Redesigning the contact surface of a minibinder against an HxlR family regulator

How can a small helical protein grip a surface that is partly oily and partly charged? This site on an HxlR family transcriptional regulator from Chitinophaga combines valines, prolines and tyrosines with acidic and basic side chains. A binder must cover the nonpolar atoms without stranding charges away from water.

Target sequence: MRKENSTNALNAQELYETCGMAIALRILGGRWKPGIIWNLAQGRIRYGQLKALIPNISERMLIQQLKELEKYGFVERFVFPEVPPRVEYALTEEGKTLIPIVQALAAWGDSQRDKIKLPV

Starting binder, 90 residues: SEEEEENERALEEYKEVVEELQRIARRLEARKDVRAEARVQKFAEDVRGTAEFYRTHPAAEETSEEIAALGRVAREFLAQARALEAEVNQ

The two are predicted to dock like this:
Amino acid sequence: MRKENSTNALNAQELYETCGMAIALRILGGRWKPGIIWNLAQGRIRYGQLKALIPNISERMLIQQLKELEKYGFVERFVFPEVPPRVEYALTEEGKTLIPIVQALAAWGDSQRDKIKLPV
Amino acid sequence: SEEEEENERALEEYKEVVEELQRIARRLEARKDVRAEARVQKFAEDVRGTAEFYRTHPAAEETSEEIAALGRVAREFLAQARALEAEVNQ
């Protein structure tokens, strides 16, 4: 049965998905979350300012990413009921544990800028 | 839960207030005699920002207190909007 080989592969995949690297990639993987956290490391930011600091992210995508980070407990939203309403975001205390990680990733990326040709 | 149902009603009421604000703004912007006035332009801008907030941050995850505060401010804004429209209709 072709599915018996699939069952064995799924067991190995489950073991991999519980390791620390796999967990970190599930939380921080993708093109947007590390940059969001990196920009929030500077403190509480208005939504519009955060969007402006992340070029090429759509409004829909930024909202989706922020909701996921809130759900994980890394980002906190502050709503100010004025006209029009204002929204600010900050890292939670748990989210701040990610700061040295994303700063190291950014620093490493900076060191590679002239060595690695990336698509424009 | 009963709190979740109350929050959903409060959010629907907030949505209804924003929609009424949009209707008032459209009426004022359609009037050539007033649409260029600074107060009408400011009002229409504030309505667009309020509607954009609702569209981009639908509030399933806000606390009951935050939803209530949003509602209070929106109803105050609606009262101001109605007063503005009444004044320009004189």

The binder's second and third helices lie against a target loop and its flanking strands, from Val79 to Val87. The binder loop joining those helices reaches toward the target's Tyr47, Arg77 and Tyr89. All structures and outcomes here are computed, and none has been tested experimentally. Each design mutates the best design so far, initially the starting binder, and is compared with it.

Think of Asp46Lys with Phe53Lys as a large downgrade to predicted binding. In the binder's second helix, Asp46 touches the target's Val83, while Phe53 covers its Val79, Pro85 and Val87. The variant has no reliable bound structure. Putting a charge on that nonpolar patch is plausibly costly, though either lysine could be responsible.

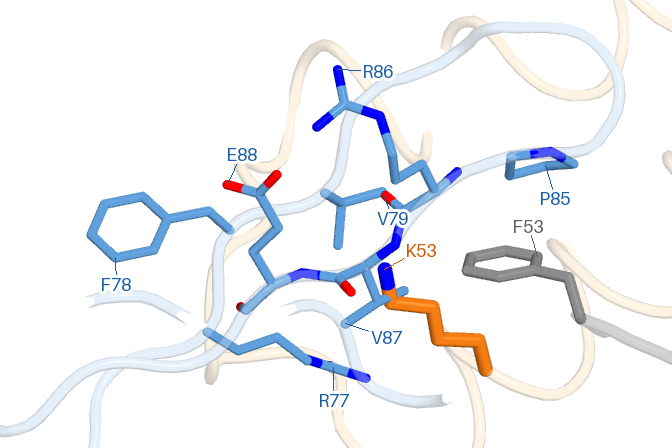
Phe53Lys overlaid on the earlier pose near target Val79, Pro85 and Val87, with the old side chain gray, the new one orange and target residues blue. Only one of the repeated predictions is pictured each time, with dashes for its possible hydrogen bonds; only those that persist from model to model count as bonds in the text.

The Glu61Met and Glu62Asn variant's predicted affinity decreases sharply. In the binder's loop, Glu61 sits near a like charge, the target's Glu70, and Glu62 forms a salt bridge with the target's Arg77. Neutral side chains remove both the repulsion and the attraction, but with no dependable pose, the cause of the drop stays open.

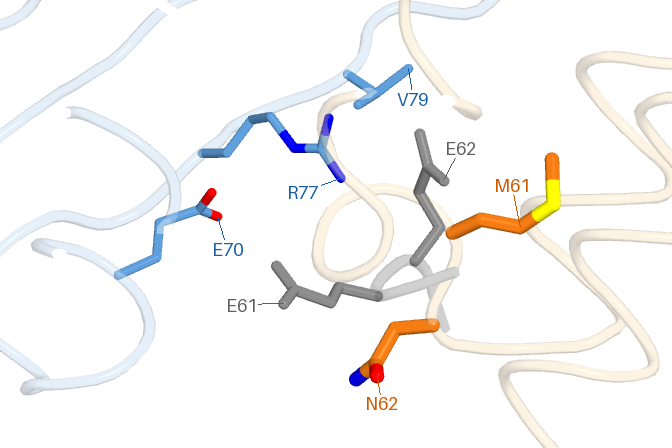
Glu61Met and Glu62Asn overlaid on the earlier pose beside target Glu70, Arg77 and Val79.

With Glu52Tyr, Thr56Lys and Glu61Asn, the binder is expected to bind far less avidly. Removing its Glu52 and Glu61 should ease repulsion from the target's Glu59 and Glu70. However, Thr56 rests against the target's Glu59 and Ile63, where a long lysine may fit poorly. No clear complex emerges to test that idea.

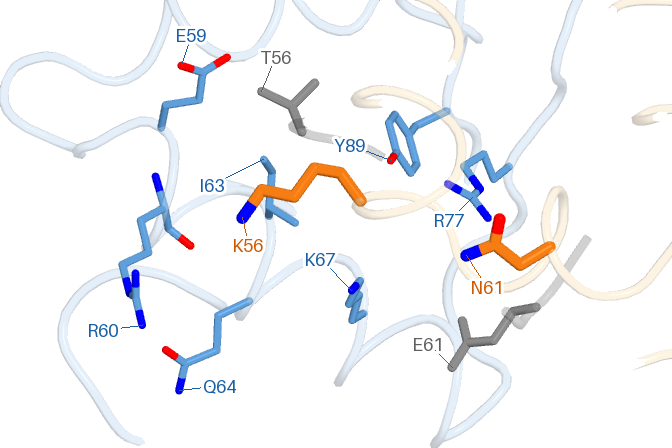
Glu61Asn and Thr56Lys overlaid on the earlier pose near target Glu59, Ile63 and Lys67.

Here Thr50Ala with Glu62Pro greatly lowers predicted binding. The binder's Thr50 leans on the target's Pro85, and alanine offers less surface for that contact. Proline gives up the bridge to the target's Arg77 and restricts the loop backbone. Either change might explain why the binder finds no settled position.

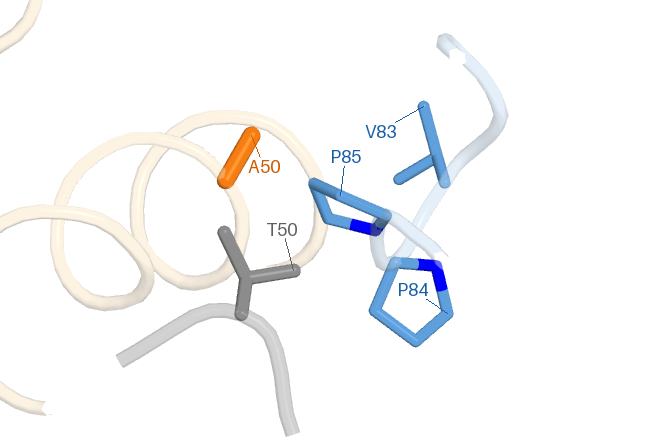
Thr50Ala beside target Val83, Pro84 and Pro85.

For Glu29Met with Ala69Ser, the computed binding verdict is much worse, and the placement is uncertain. Glu29, in the binder's first helix, has no lasting target contact, whereas Ala69, in the third, meets the target's Pro81. A hydroxyl may be unwelcome against that nonpolar ring, although an indirect effect of the methionine remains possible.

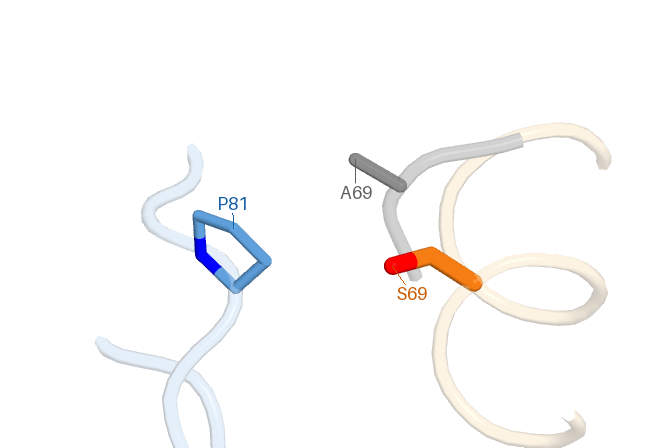
Ala69Ser beside target Pro81.

Next come Phe53Asn and Glu62Asp, and the predicted call is greatly reduced binding. Aspartate keeps the charge facing the target's Arg77 but shortens its reach. Asparagine replaces the ring covering the target's Val79, Pro85 and Val87 with a small polar amide. The binder again lacks a convincing pose, consistent with a need for nonpolar bulk at 53.

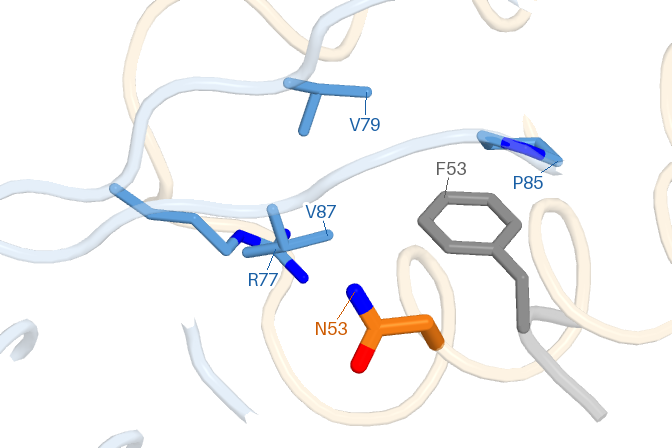
Phe53Asn overlaid on the earlier pose near target Val79, Pro85 and Val87.

Think of Glu62Arg with Glu66Leu as a steep downgrade in modelled binding. Arginine puts a positive charge where the binder had paired with the target's Arg77. Leucine removes a nearby acid from the third helix, one that only grazes the target's Val79. Together they may make this region too positive, but no trustworthy structure supports that inference. The starting binder remains the best design so far.

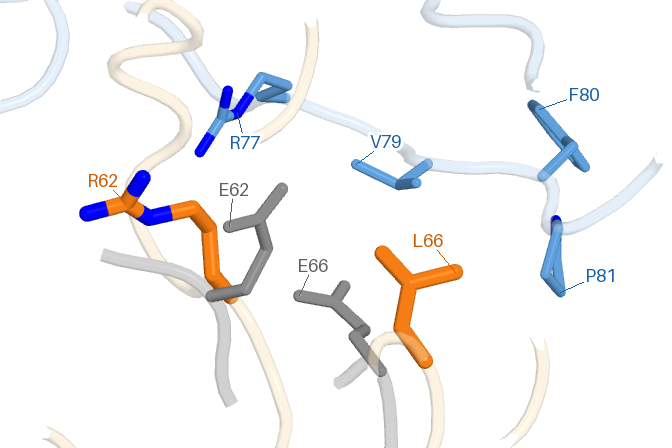
Glu66Leu and Glu62Arg overlaid on the earlier pose near target Arg77, Val79 and Pro81.

The His57Phe and Glu62Lys variant's predicted affinity increases. The binder's His57 contacts the target's Tyr47 and Val87 and hydrogen bonds to its Tyr89. Phenylalanine gives up that bond but packs against all three, plus Ile63. The binder's Thr56 also gains contact with Tyr47, and its Glu66 settles against Val79. Lys62 turns the salt bridge with the target's Arg77 into a like-charge encounter, so that bridge is dispensable here. Better nonpolar packing at 57 is the likelier source of the gain. Both mutations are carried forward.

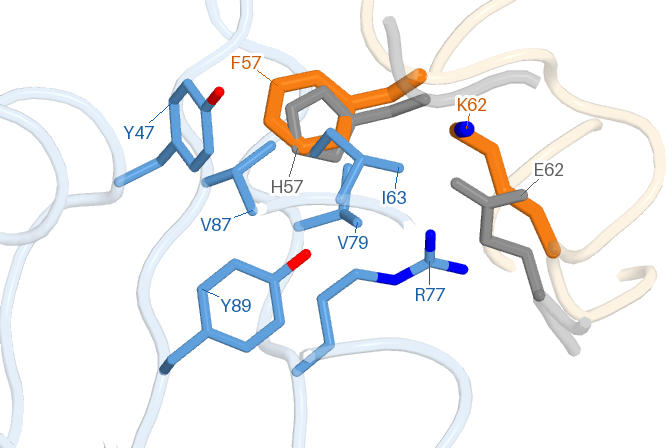
His57Phe and Glu62Lys among target Tyr47, Ile63, Arg77, Val87 and Tyr89.

With Glu61Asp and Glu66Gln, the binder is predicted to bind less avidly. In the best design so far, Glu61 packs against the target's Lys67, forms a salt bridge with it, and makes a backbone hydrogen bond to the target's Arg77. Aspartate keeps all of this, and Gln66 still meets the target's Val79. The contacts do not explain the decline.

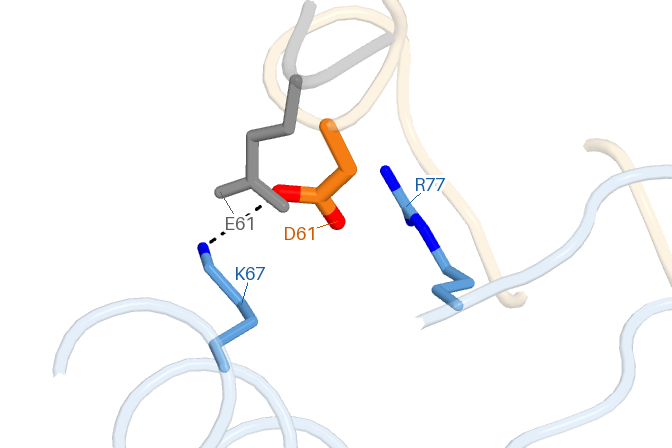
Glu61Asp beside target Lys67 and Arg77.

Here Asp46Phe with Thr56Tyr lowers modelled binding drastically, leaving no secure pose. The binder's Asp46 touches the target's Val83, while Thr56 now nestles among the target's Tyr47, Glu59 and Ile63 and hydrogen bonds to Glu59. Like the earlier lysine, tyrosine may be too large for this spot, though the ring at 46 could also interfere.

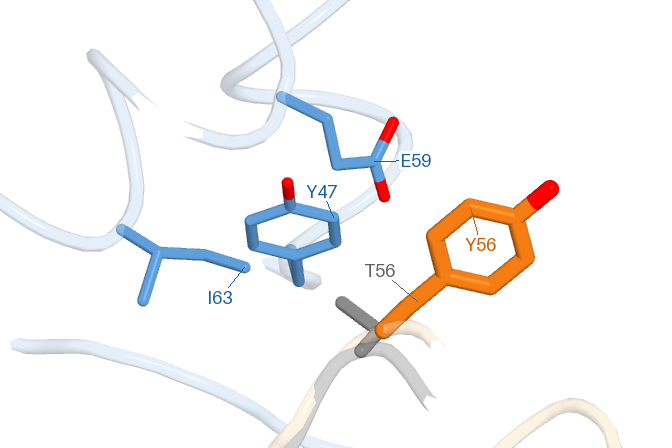
Thr56Tyr beside target Tyr47, Glu59 and Ile63.

For Tyr14Phe, Arg55His and Glu61Arg, the predicted verdict on binding is far worse. The binder's Tyr14 only brushes the target's Pro85, but Arg55 and Glu61 form salt bridges with the target's Glu59 and Lys67. Histidine is shorter and mostly neutral, and arginine at 61 would bring positive charge toward Lys67. These are plausible costs, but the bound arrangement is too uncertain to separate them.

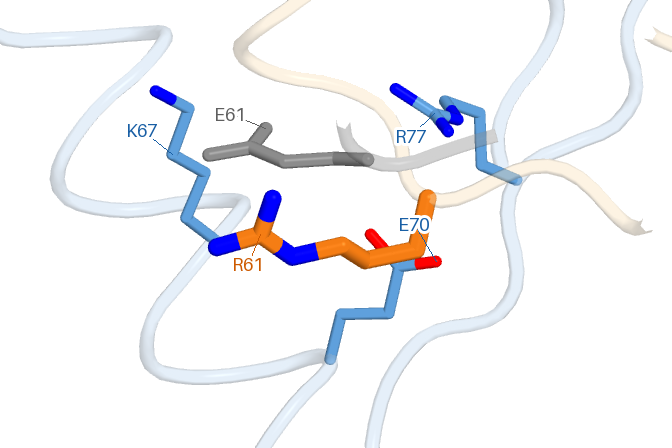
Glu61Arg overlaid on the earlier pose near target Lys67, Glu70 and Arg77.

Turning to Lys62Phe with Ala74Leu, the predicted call is enhanced binding. Lys62 holds a positive charge near the target's Arg77, whereas phenylalanine packs against both Arg77 and Val79. An aromatic ring can lie along an arginine without repelling it, which probably helps. Position 74 has no persistent target contact before or after, though leucine could matter within the binder. Meanwhile, the binder's Phe53 leaves Val79, and its Glu61 loses packing against the target's Lys67 and nears Glu70. This becomes the best design so far.

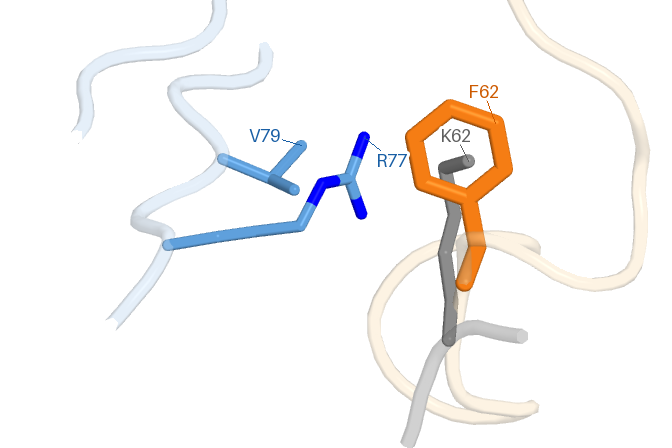
Lys62Phe beside target Arg77 and Val79.

Think of Asp46Ser, Phe53Tyr and Ala60Ser together as a severe downgrade to expected binding, with no credible pose. Each adds a hydroxyl to the binder: at 46 by the target's Val83, at 53 over its Pro85 and Val87, and at 60 just within reach of its Lys67. Even this modest polarity may be too much at 53, although that position is never changed alone.

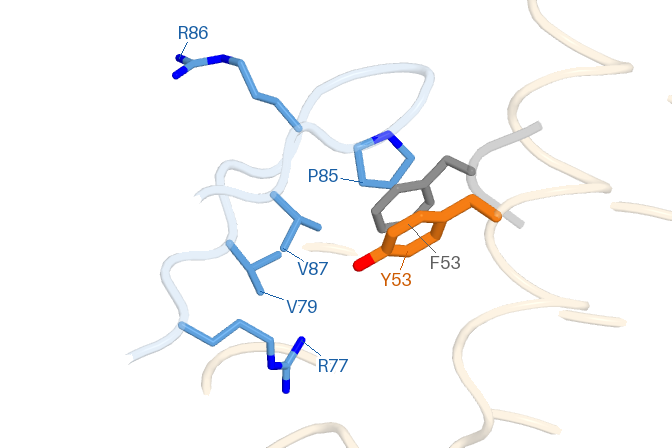
Phe53Tyr near target Val79, Pro85 and Val87.

The Phe57His and Val73Ala variant's computed affinity decreases greatly. Phe57 contacts the target's Tyr47, Ile63 and Val87, and histidine retains only Val87. Shrinking the binder's Val73 keeps the target's Pro81 but releases its Glu82. Elsewhere, the binder loses the Arg55 salt bridge and Thr56's contact with Tyr47, along with the repulsion at Glu61. The pattern suggests that phenylalanine at 57 helps seat its neighbors.

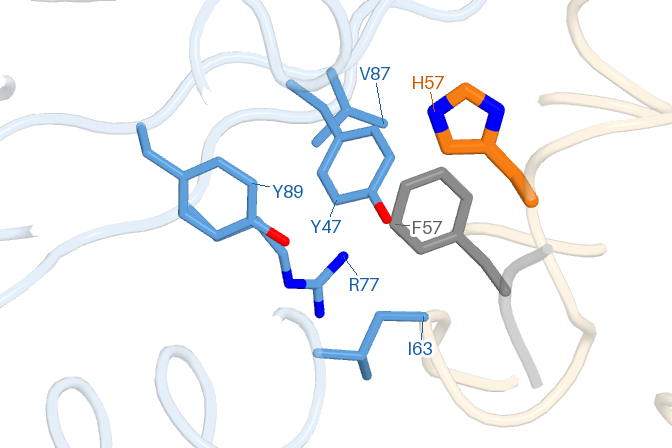
Phe57His near target Tyr47, Ile63, Val87 and Tyr89.

With Val17Ile, Glu61Val and Val73Ala, the binder is predicted to bind more avidly, and all three mutations are kept. Glu61 bridges to the target's Lys67 and Arg77 but lies near its Glu70. Valine sheds all these charge interactions, retains the backbone hydrogen bond to Arg77 and packs against that residue. The binder's Phe53 gains contact with the target's Arg86, and its Pro58 with Ile63. Position 17 stays off the interface, and Ala73 again touches only the target's Pro81.

Since Val73Ala is tolerated here, the preceding loss points more strongly to Phe57His. Compact nonpolar packing may suit position 61, but neutrality is no guarantee, because designs with methionine or asparagine there fare badly.

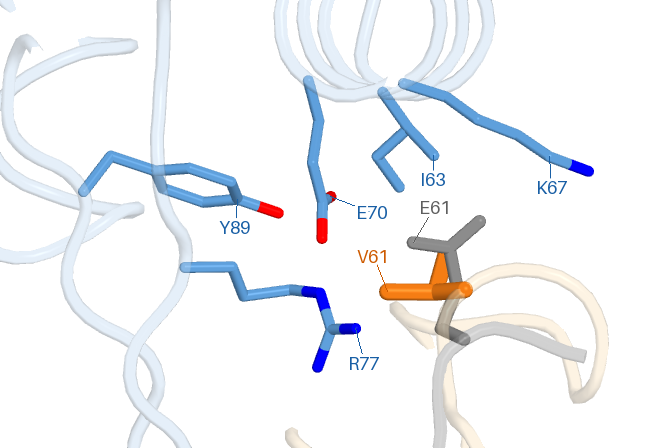
Glu61Val near target Lys67, Glu70 and Arg77.

Here Glu76Arg with Gln80Glu keeps predicted binding about steady. Both positions lie in the binder's third helix and make no sustained target contact before or after, which probably explains why the charge changes matter little. Neither is kept.

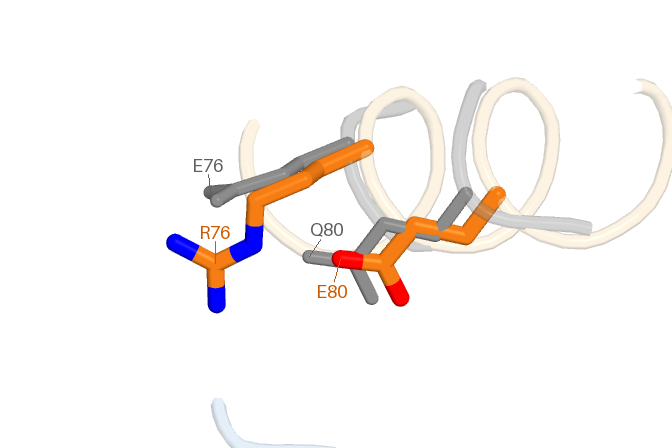
Glu76Arg and Gln80Glu, with no target residue close enough to draw.

For Ser1Asn with Ala30Lys, the modelled binding verdict is essentially unchanged. The binder's amino terminus and this first-helix position both stay out of regular contact with the target, so the new amide and charge have no evident partner there. These mutations are also left behind.

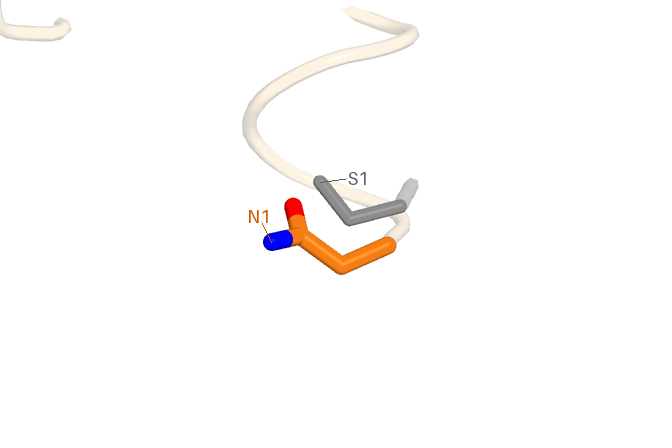
Ser1Asn, with no target residue close enough to draw.

The best design overall carries Val17Ile, His57Phe, Glu61Val, Glu62Phe, Val73Ala and Ala74Leu. It is predicted to bind far better than the starting binder, with a confidently modelled interface.

Final sequence: SEEEEENERALEEYKEIVEELQRIARRLEARKDVRAEARVQKFAEDVRGTAEFYRTFPAAVFTSEEIAALGRALREFLAQARALEAEVNQ

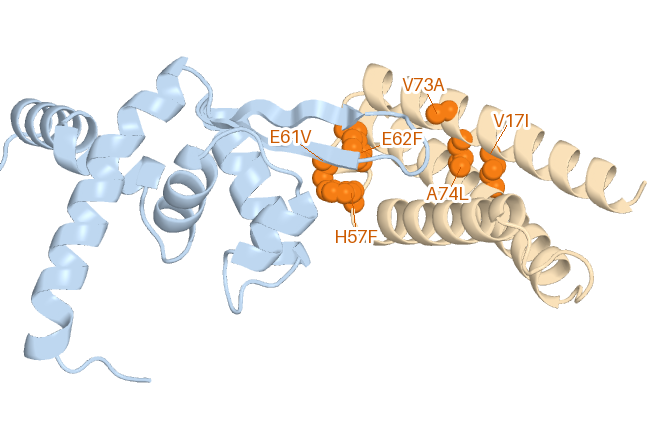
The whole final complex, with the target pale blue, the binder pale orange and side chains that differ from the start as orange spheres.

For this target, the predictions favor a broad nonpolar contact edged with a few charges. The best-supported choice is phenylalanine at binder position 57, against the target's Tyr47, Ile63 and Val87. They also favor phenylalanine at 53 over Pro85 and Val87, a compact valine at 61 beside Arg77, and an aromatic ring at 62 against Val79. Along the target's protruding loop, the binder's Ala69, Leu70 and Ala73 meet Pro81, Thr50 meets Pro85, and Asp46 and Phe77 meet Val83. Two salt bridges remain, from binder Arg55 to target Glu59 and from binder Glu66 to target Arg77.

The predictions disfavor designs with polar or charged replacements at 53, long or bulky side chains at 56, histidine at 57, or arginine at 61 or 62. Because mutations always come in groups, these warnings are inferences. Near the target's Arg77, the designs predicted to bind best give up the salt bridges from the binder's loop and gain close nonpolar packing.